# Editing a minibinder against a WSC domain-containing protein

The target was a WSC domain-containing protein from Cnidaria.

Target sequence: MRIEDLSVGVEYNSLGCFKDGTPQALPLLLKSFRGNIDWTDMTKIVRACAEIAKERGLPVFGIQYYGECWSGLDAENTYNKYGPSGNCWNGVGKEKTNYVYKI

Starting minibinder sequence: QSEEERMMLVFGILQGRAKSYMEKLQAGGKLSNKEMNTLVEKVDKYEEKFEKRGKEKEAKILHDAKTAVIEKAPANQ

Structure prediction before any mutation:
């Protein structure tokens, strides 16, 4: 009961803001929330992405382009392969940039 | 040729829309999520169209206009 009592939603921590490239650091698109963003609370997208990533057994996920939820089978080892970036905003990445989290 | 003319017309409309939104935000007004999502989607579409035709300056102008609106809007929450 303790874990179920502590968590109504998925817990996760920030790993930071990272460049993306070709091939993508996080190559698996889990879902895009673009077109349906609540711009007043970007944590809704982060929580939703975390839930999908956890359901699929993927411990690392990132948000790119404001509302794209990405991950990958080797994401724990690849998320930072193009180096850190400043091209993030409010806990999500902008174009070609991932703001990365770990569950 | 007429596709390029339509693209330049939309370019002007989107610049004007972004400018109007910035003026509203600078005056302390708010944009709805629908206004924000619509602006972002239309700018994204035309950014891509301009890039595919080698019109990188026009794409960058729209990109920068969109980004400015996005980053200003939360200040009014």
């Amino acid at each position: 009961m303790r874990i179920e009592d502590l968590s109504v939603g998925v817990e996760y921590n920030s790993l930071g803001c990272f460049k993306d490239g070709t091939p993508q650091a996080l190559p698996l698109l889990l879902k895009s929330f673009r077109g349906n963003i609540d711009w007043t609370d970007m944590t809704k997208i982060v929580r939703a992405c975390a839930e999908i990533a956890k359901e699929r057994g993927l411990p690392v996920f990132g948000i790119q382009y404001y509302g794209e939820c990405w991950s990958g089978l080797d994401a724990e080892n690849t998320y930072n392969k193009y180096g850190p970036s400043g091209n993030c905003w409010n806990g999500v990445g902008k174009e070609k940039t991932n703001y990365v989290y770990k569950i | 040729q007429s596709e390029e003319e339509r693209m330049m017309l939309v370019f002007g409309i989107l610049q004007g829309r972004a400018k109007s939104y910035m003026e509203k935000l600078q005056a302390g007004g708010k944009l709805s999520n629908k206004e924000m999502n619509t602006l972002v989607e239309k700018v994204d579409k035309y950014e891509e169209k301009f890039e595919k035709r080698g019109k990188e300056k026009e794409a960058k102008i729209l990109h920068d206009a969109k980004t400015a609106v996005i980053e200003k809007a939360p200040a009014n929450q």

All structures and binding effects here are predictions, not measurements, and may be mistaken.

## 1. Asn37Phe

Binder Asn37, on helix 2, was changed to phenylalanine. It had rested against target Gly35 and hydrogen-bonded to Trp39 and the backbone of Ile37.

The variant badly underperformed the starting design in silico, and could not be placed reliably on the target. Phenylalanine probably added awkward bulk while removing the amide that made those bonds.

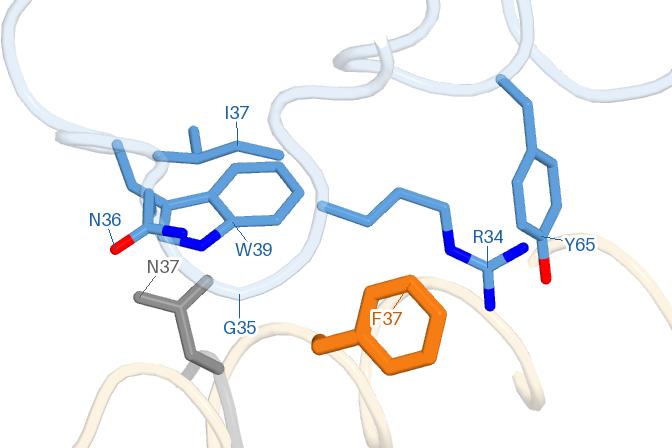
Binder edit Asn37Phe, with the old side chain gray, the new one orange, and target residues including Gly35, Ile37 and Trp39 blue. The close-ups each come from a single predicted structure, whose polar contacts are dashed; the discussion ignores those that don't recur across predictions.

## 2. Thr67Leu, Ile70Tyr and Pro74Gly

These edits lay on binder helix 3. Thr67 had grazed target Tyr66 and Lys94, Ile70 had nestled against target Trp39, Tyr66 and Trp89, and Pro74 had touched target Trp89.

The predicted loss was large, and no dependable complex emerged. Tyrosine may have crowded the target's aromatic rings, and glycine can loosen a helix, but the effects were not separated.

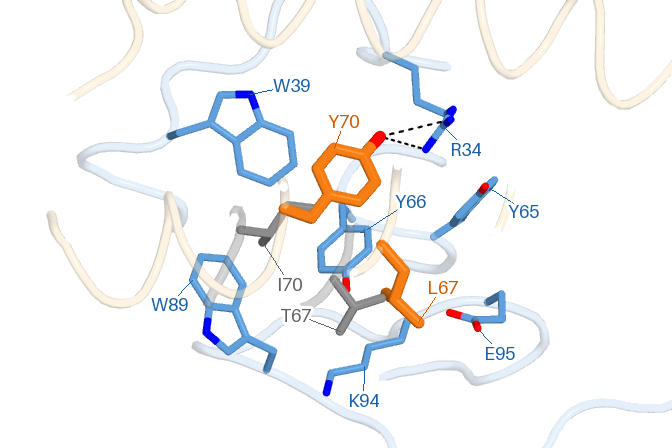
Binder edits Ile70Tyr and Thr67Leu with target Trp39, Tyr66, Trp89 and Lys94.

## 3. Asn37Gln

Glutamine replaced binder Asn37, the hydrogen-bond partner of target Ile37 and Trp39.

A large predicted loss followed, with the binder's placement uncertain. Glutamine carries the same amide one carbon farther out, so this site seemed to require a particular reach as well as polarity.

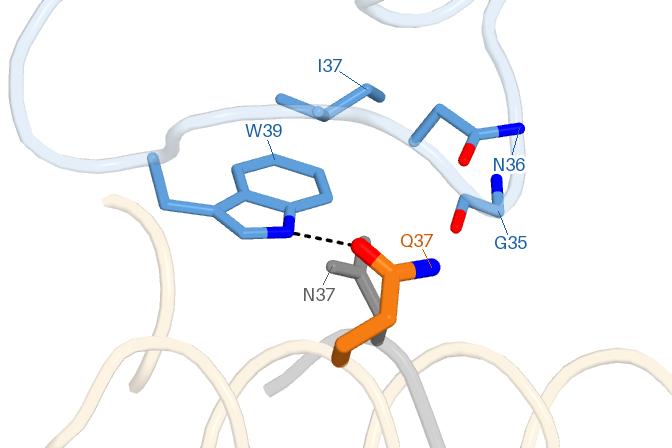
Binder edit Asn37Gln beside target Gly35, Asn36, Ile37 and Trp39.

## 4. Thr67Val, Ile70Met and Glu71Phe

On binder helix 3, Thr67 had skimmed target Tyr66 and Lys94, while Ile70 had met the target's aromatic cluster. Binder Glu71 had touched target Trp89 and formed a salt bridge with Lys94.

The combination heavily underperformed in silico and gave no trustworthy binding geometry. Losing the charge pair or isoleucine's branched shape could each have contributed.

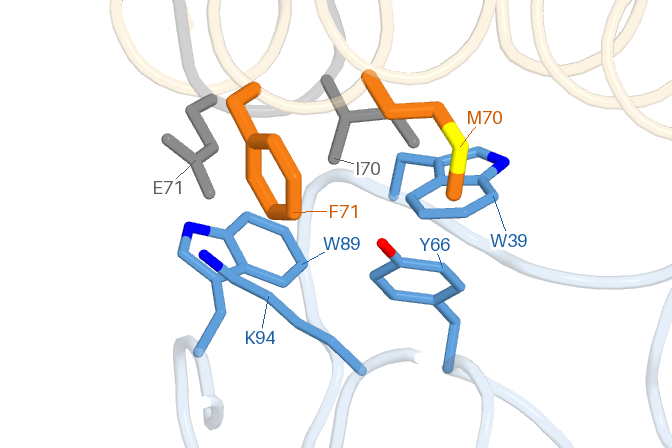
Binder edits Ile70Met and Glu71Phe with target Trp39, Tyr66, Trp89 and Lys94.

## 5. Ile70Ser

This trial changed only binder Ile70, which had sat against target Trp39, Tyr66 and Trp89.

Serine brought a large predicted loss, leaving the complex poorly defined. A small polar side chain probably could not cover those rings as isoleucine's hydrocarbon did.

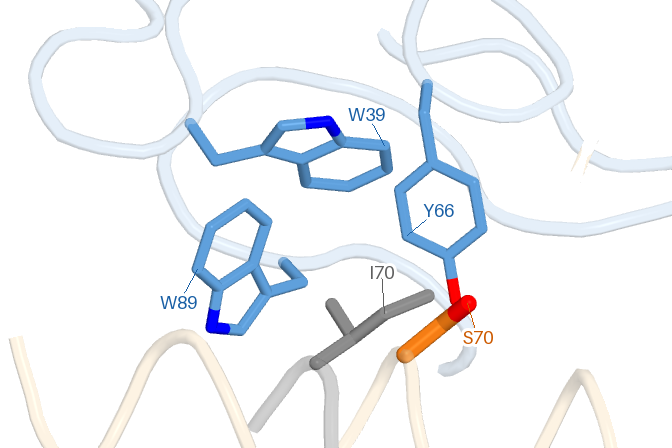
Binder edit Ile70Ser among target Trp39, Tyr66 and Trp89.

## 6. Glu41Leu

Binder Glu41, on helix 2, became leucine. It had lain against target Gly35 without forming a salt bridge.

The variant outperformed the starting design in silico and was carried forward as the best design so far. Leucine kept the Gly35 contact, and binder Asn37 gained packing against target Ile37. A nonpolar side chain may have suited this spot because it sheds water more cheaply than a carboxylate.

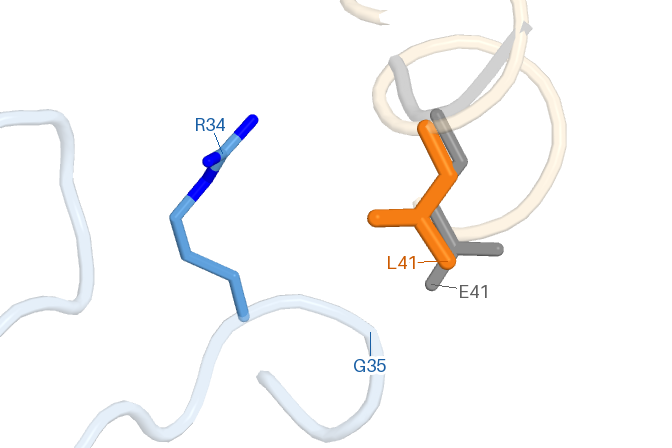
Binder edit Glu41Leu near target Arg34 and Gly35.

## 7. Val40Leu

Leucine replaced binder Val40, a helix 2 residue that had leaned on target Trp39.

This underperformed the best design so far in silico. Leucine reached target Arg34 and Tyr65 as well as Trp39, and binder Lys66 gained a hydrogen bond to target Tyr65. However, Lys66 lost its salt bridge to target Glu95, and binder Ile70 and Glu71 came away from target Trp89. The extra bulk probably shifted how helix 3 sat.

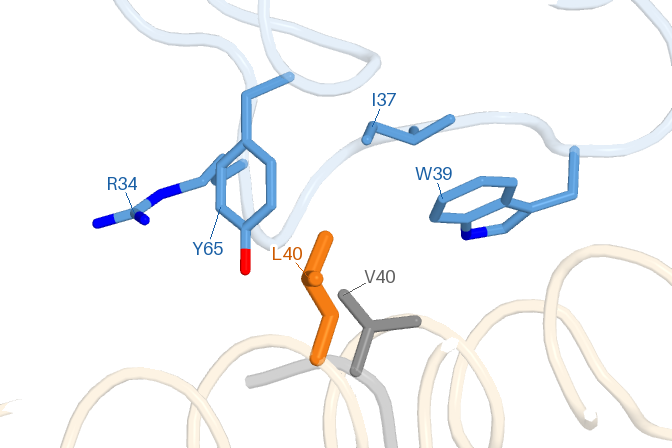
Binder edit Val40Leu with target Arg34, Ile37, Trp39 and Tyr65.

## 8. Thr67Leu

Binder Thr67, which had only brushed target Tyr66 and Lys94, was changed on its own.

The result was a large predicted loss. Leucine found no lasting partner, and packing disappeared between binder His63 and target Glu95, and between binder Glu71 and target Trp89. It may have disturbed its helical neighbours in this design, though the contacts did not fully explain so large an effect.

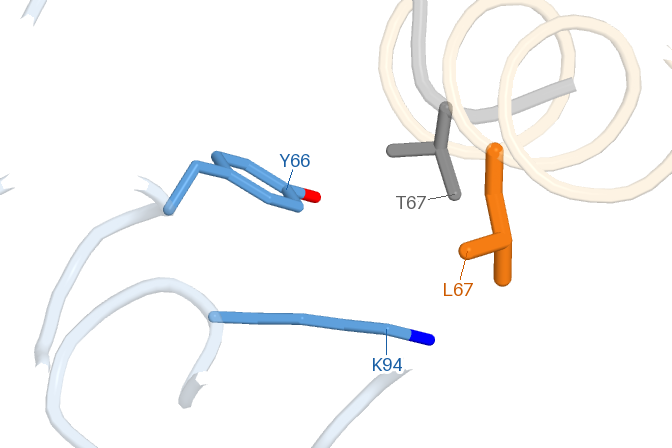
Binder edit Thr67Leu near target Tyr66 and Lys94.

## 9. Ala65Gln

Binder Ala65, on helix 3, had no persistent contact with the target and became glutamine.

Predicted performance was essentially unchanged, so alanine stayed. Glutamine found no partner either, suggesting that this position lay outside the interface.

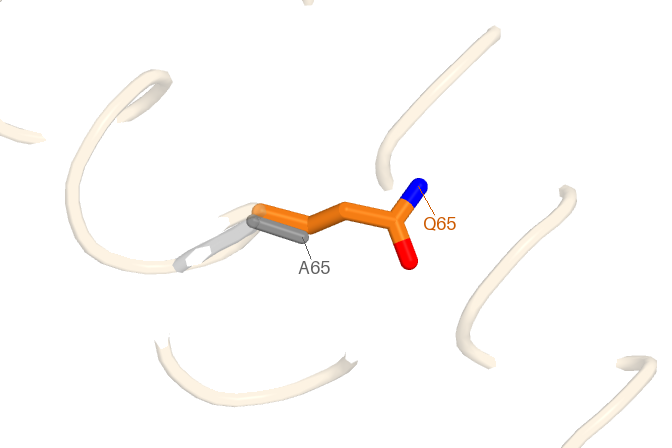
Binder edit Ala65Gln, with no target residue near enough to draw.

## 10. Gln77Ser

Serine replaced Gln77, which had touched target Thr40 from the binder's terminal loop.

The two designs were about level in silico, and the edit was not kept. Serine still touched Thr40, so side-chain length appeared to matter little here.

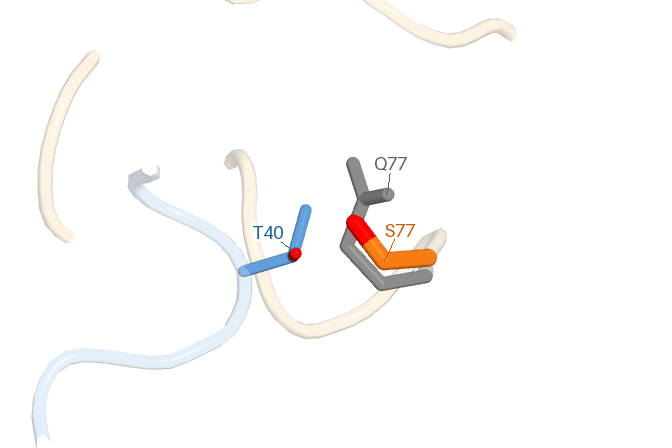
Binder edit Gln77Ser beside target Thr40.

## 11. Asn37Tyr, Asp44Gln and His63Phe

Binder Asn37 had hydrogen-bonded to target Ile37 and Trp39. Farther along helix 2, Asp44 had formed a salt bridge with target Arg34 and a hydrogen bond with Tyr65, while lying near the like-charged Glu95. Binder His63, on helix 3, had touched that glutamate.

Together the edits caused a steep predicted loss, with no credible docked arrangement. Removing both the amide at 37 and the charge at 44 was a plausible cause, but no edit was isolated.

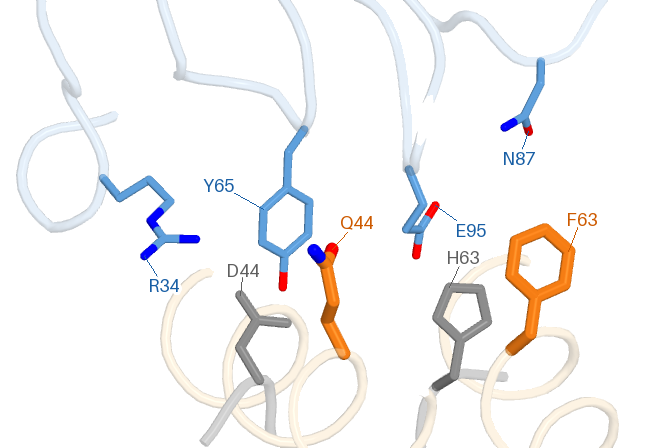
Binder edits Asp44Gln and His63Phe with target Arg34, Tyr65 and Glu95.

## 12. His63Arg, Ile70Leu and Glu71Phe

Along binder helix 3, His63 had touched target Glu95, Ile70 had contacted the aromatic cluster, and Glu71 had paired with target Lys94.

This set underperformed by a wide margin in silico, and its contacts could not be assigned reliably. Arginine could in principle pair with Glu95, but a reshaped position 70 or the missing salt bridge may have outweighed any benefit.

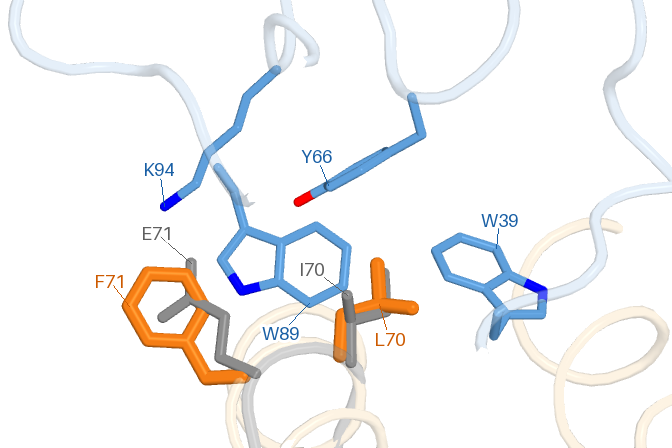
Binder edits Ile70Leu and Glu71Phe, overlaid on the earlier design's pose, with target Trp39, Tyr66, Trp89 and Lys94.

## 13. Asp64Ser, Thr67Leu and Pro74Ile

On binder helix 3, Asp64 had lacked a stable partner, Thr67 had grazed target Tyr66 and Lys94, and Pro74 had rested on target Trp89.

The predicted gain was large, and all three edits joined Glu41Leu in the best design so far. Ile74 spanned target Trp39 and Trp89, Leu67 brushed target Tyr65 and Glu95, and Ser64 remained unengaged.

Elsewhere, binder Val40 moved from target Trp39 to Arg34, and binder Lys66 hydrogen-bonded to target Tyr65 while nearing the like-charged Arg34. Binder Leu41 left target Gly35, and binder Asp44 lost its hydrogen bond to Tyr65.

Isoleucine plausibly covered the tryptophans better and relieved proline's strain on the helix, but it was never tested alone. Since Thr67Leu by itself had brought a predicted loss, its companions apparently offset or altered its effect.

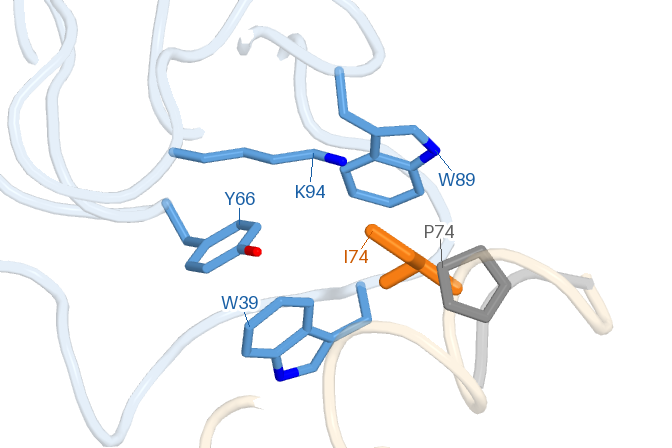
Binder edit Pro74Ile, with the old binder overlaid on the new pose, near target Trp39, Tyr66, Trp89 and Lys94.

## 14. Glu71Lys

Binder Glu71, by now hydrogen-bonded to target Tyr66 and salt-bridged to Lys94, became lysine.

The charge reversal produced a large predicted loss. The new side chain held no steady contact, probably because it faced another positive charge in target Lys94.

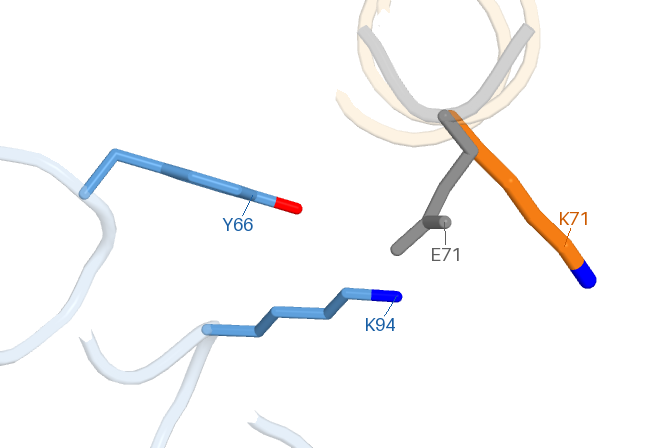
Binder edit Glu71Lys near target Tyr66 and Lys94.

## 15. Asn33Gln, Val40Ile and Glu71Tyr

Binder Asn33, on helix 2, had hydrogen-bonded to target Asp38 and the backbone of Trp39. Binder Val40 had touched target Arg34, and binder Glu71 had engaged target Tyr66 and Lys94.

In silico, the variant greatly underperformed the best design so far and had no convincing position on the target. Larger side chains on helix 2, the lost carboxylate, or both may have been responsible.

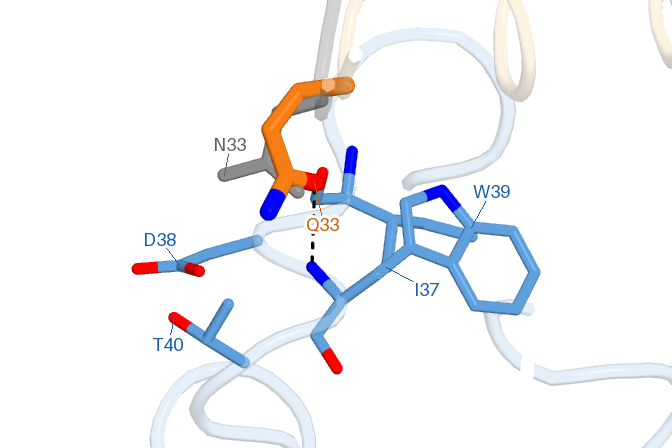
Binder edit Asn33Gln with target Ile37, Asp38, Trp39 and Thr40.

## 16. Asn37Asp, Asp44Glu and Glu71Phe

Binder Asn37 had fitted against target Gly35, Asn36 and Ile37, hydrogen-bonding to Ile37 and Trp39. Binder Asp44 and Glu71 had paired with target Arg34 and Lys94, respectively.

The predicted loss was severe, and the binding mode was unresolved. Aspartate lacks the amide's hydrogen-bond donor, glutamate extends the charge at 44, and phenylalanine cannot form a salt bridge. Any of these could have mattered.

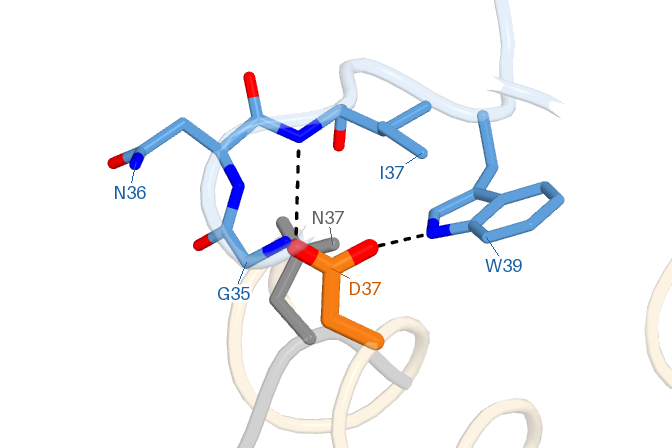
Binder edit Asn37Asp beside target Gly35, Asn36, Ile37 and Trp39.

## The final design and what the target wants

The overall best came from trial 13. With Glu41Leu, Asp64Ser, Thr67Leu and Pro74Ile, it far outperformed the starting design in silico.

Final sequence: QSEEERMMLVFGILQGRAKSYMEKLQAGGKLSNKEMNTLVLKVDKYEEKFEKRGKEKEAKILHSAKLAVIEKAIANQ

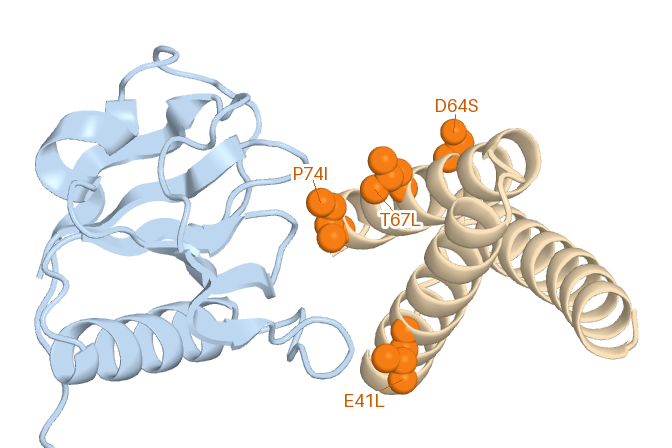
The final complex, with the target pale blue, the binder pale orange and side chains that differ from the start as orange spheres.

The predictions favored branched hydrophobic side chains against the aromatic residues of the target's loops: binder Ile70 on target Trp39 and Tyr66, and binder Ile74 on target Trp39 and Trp89. Support for Ile74 came only from a combined edit. Leucine was also preferred to glutamate at binder position 41, although its contact did not persist.

Around this patch, they favored precisely placed polar groups, most clearly a short amide at binder position 37 for target Ile37 and Trp39, and an acid at 71 for target Lys94 and Tyr66. Binder Asn33 and Asp44 also kept their partners, target Asp38 and Arg34, though neither was edited alone.

The changes predicted to be worth avoiding were a longer or aromatic residue at binder position 37, leucine's extra bulk at 40, a small polar residue at 70, a positive charge at 71, and leucine at 67 without its accompanying edits.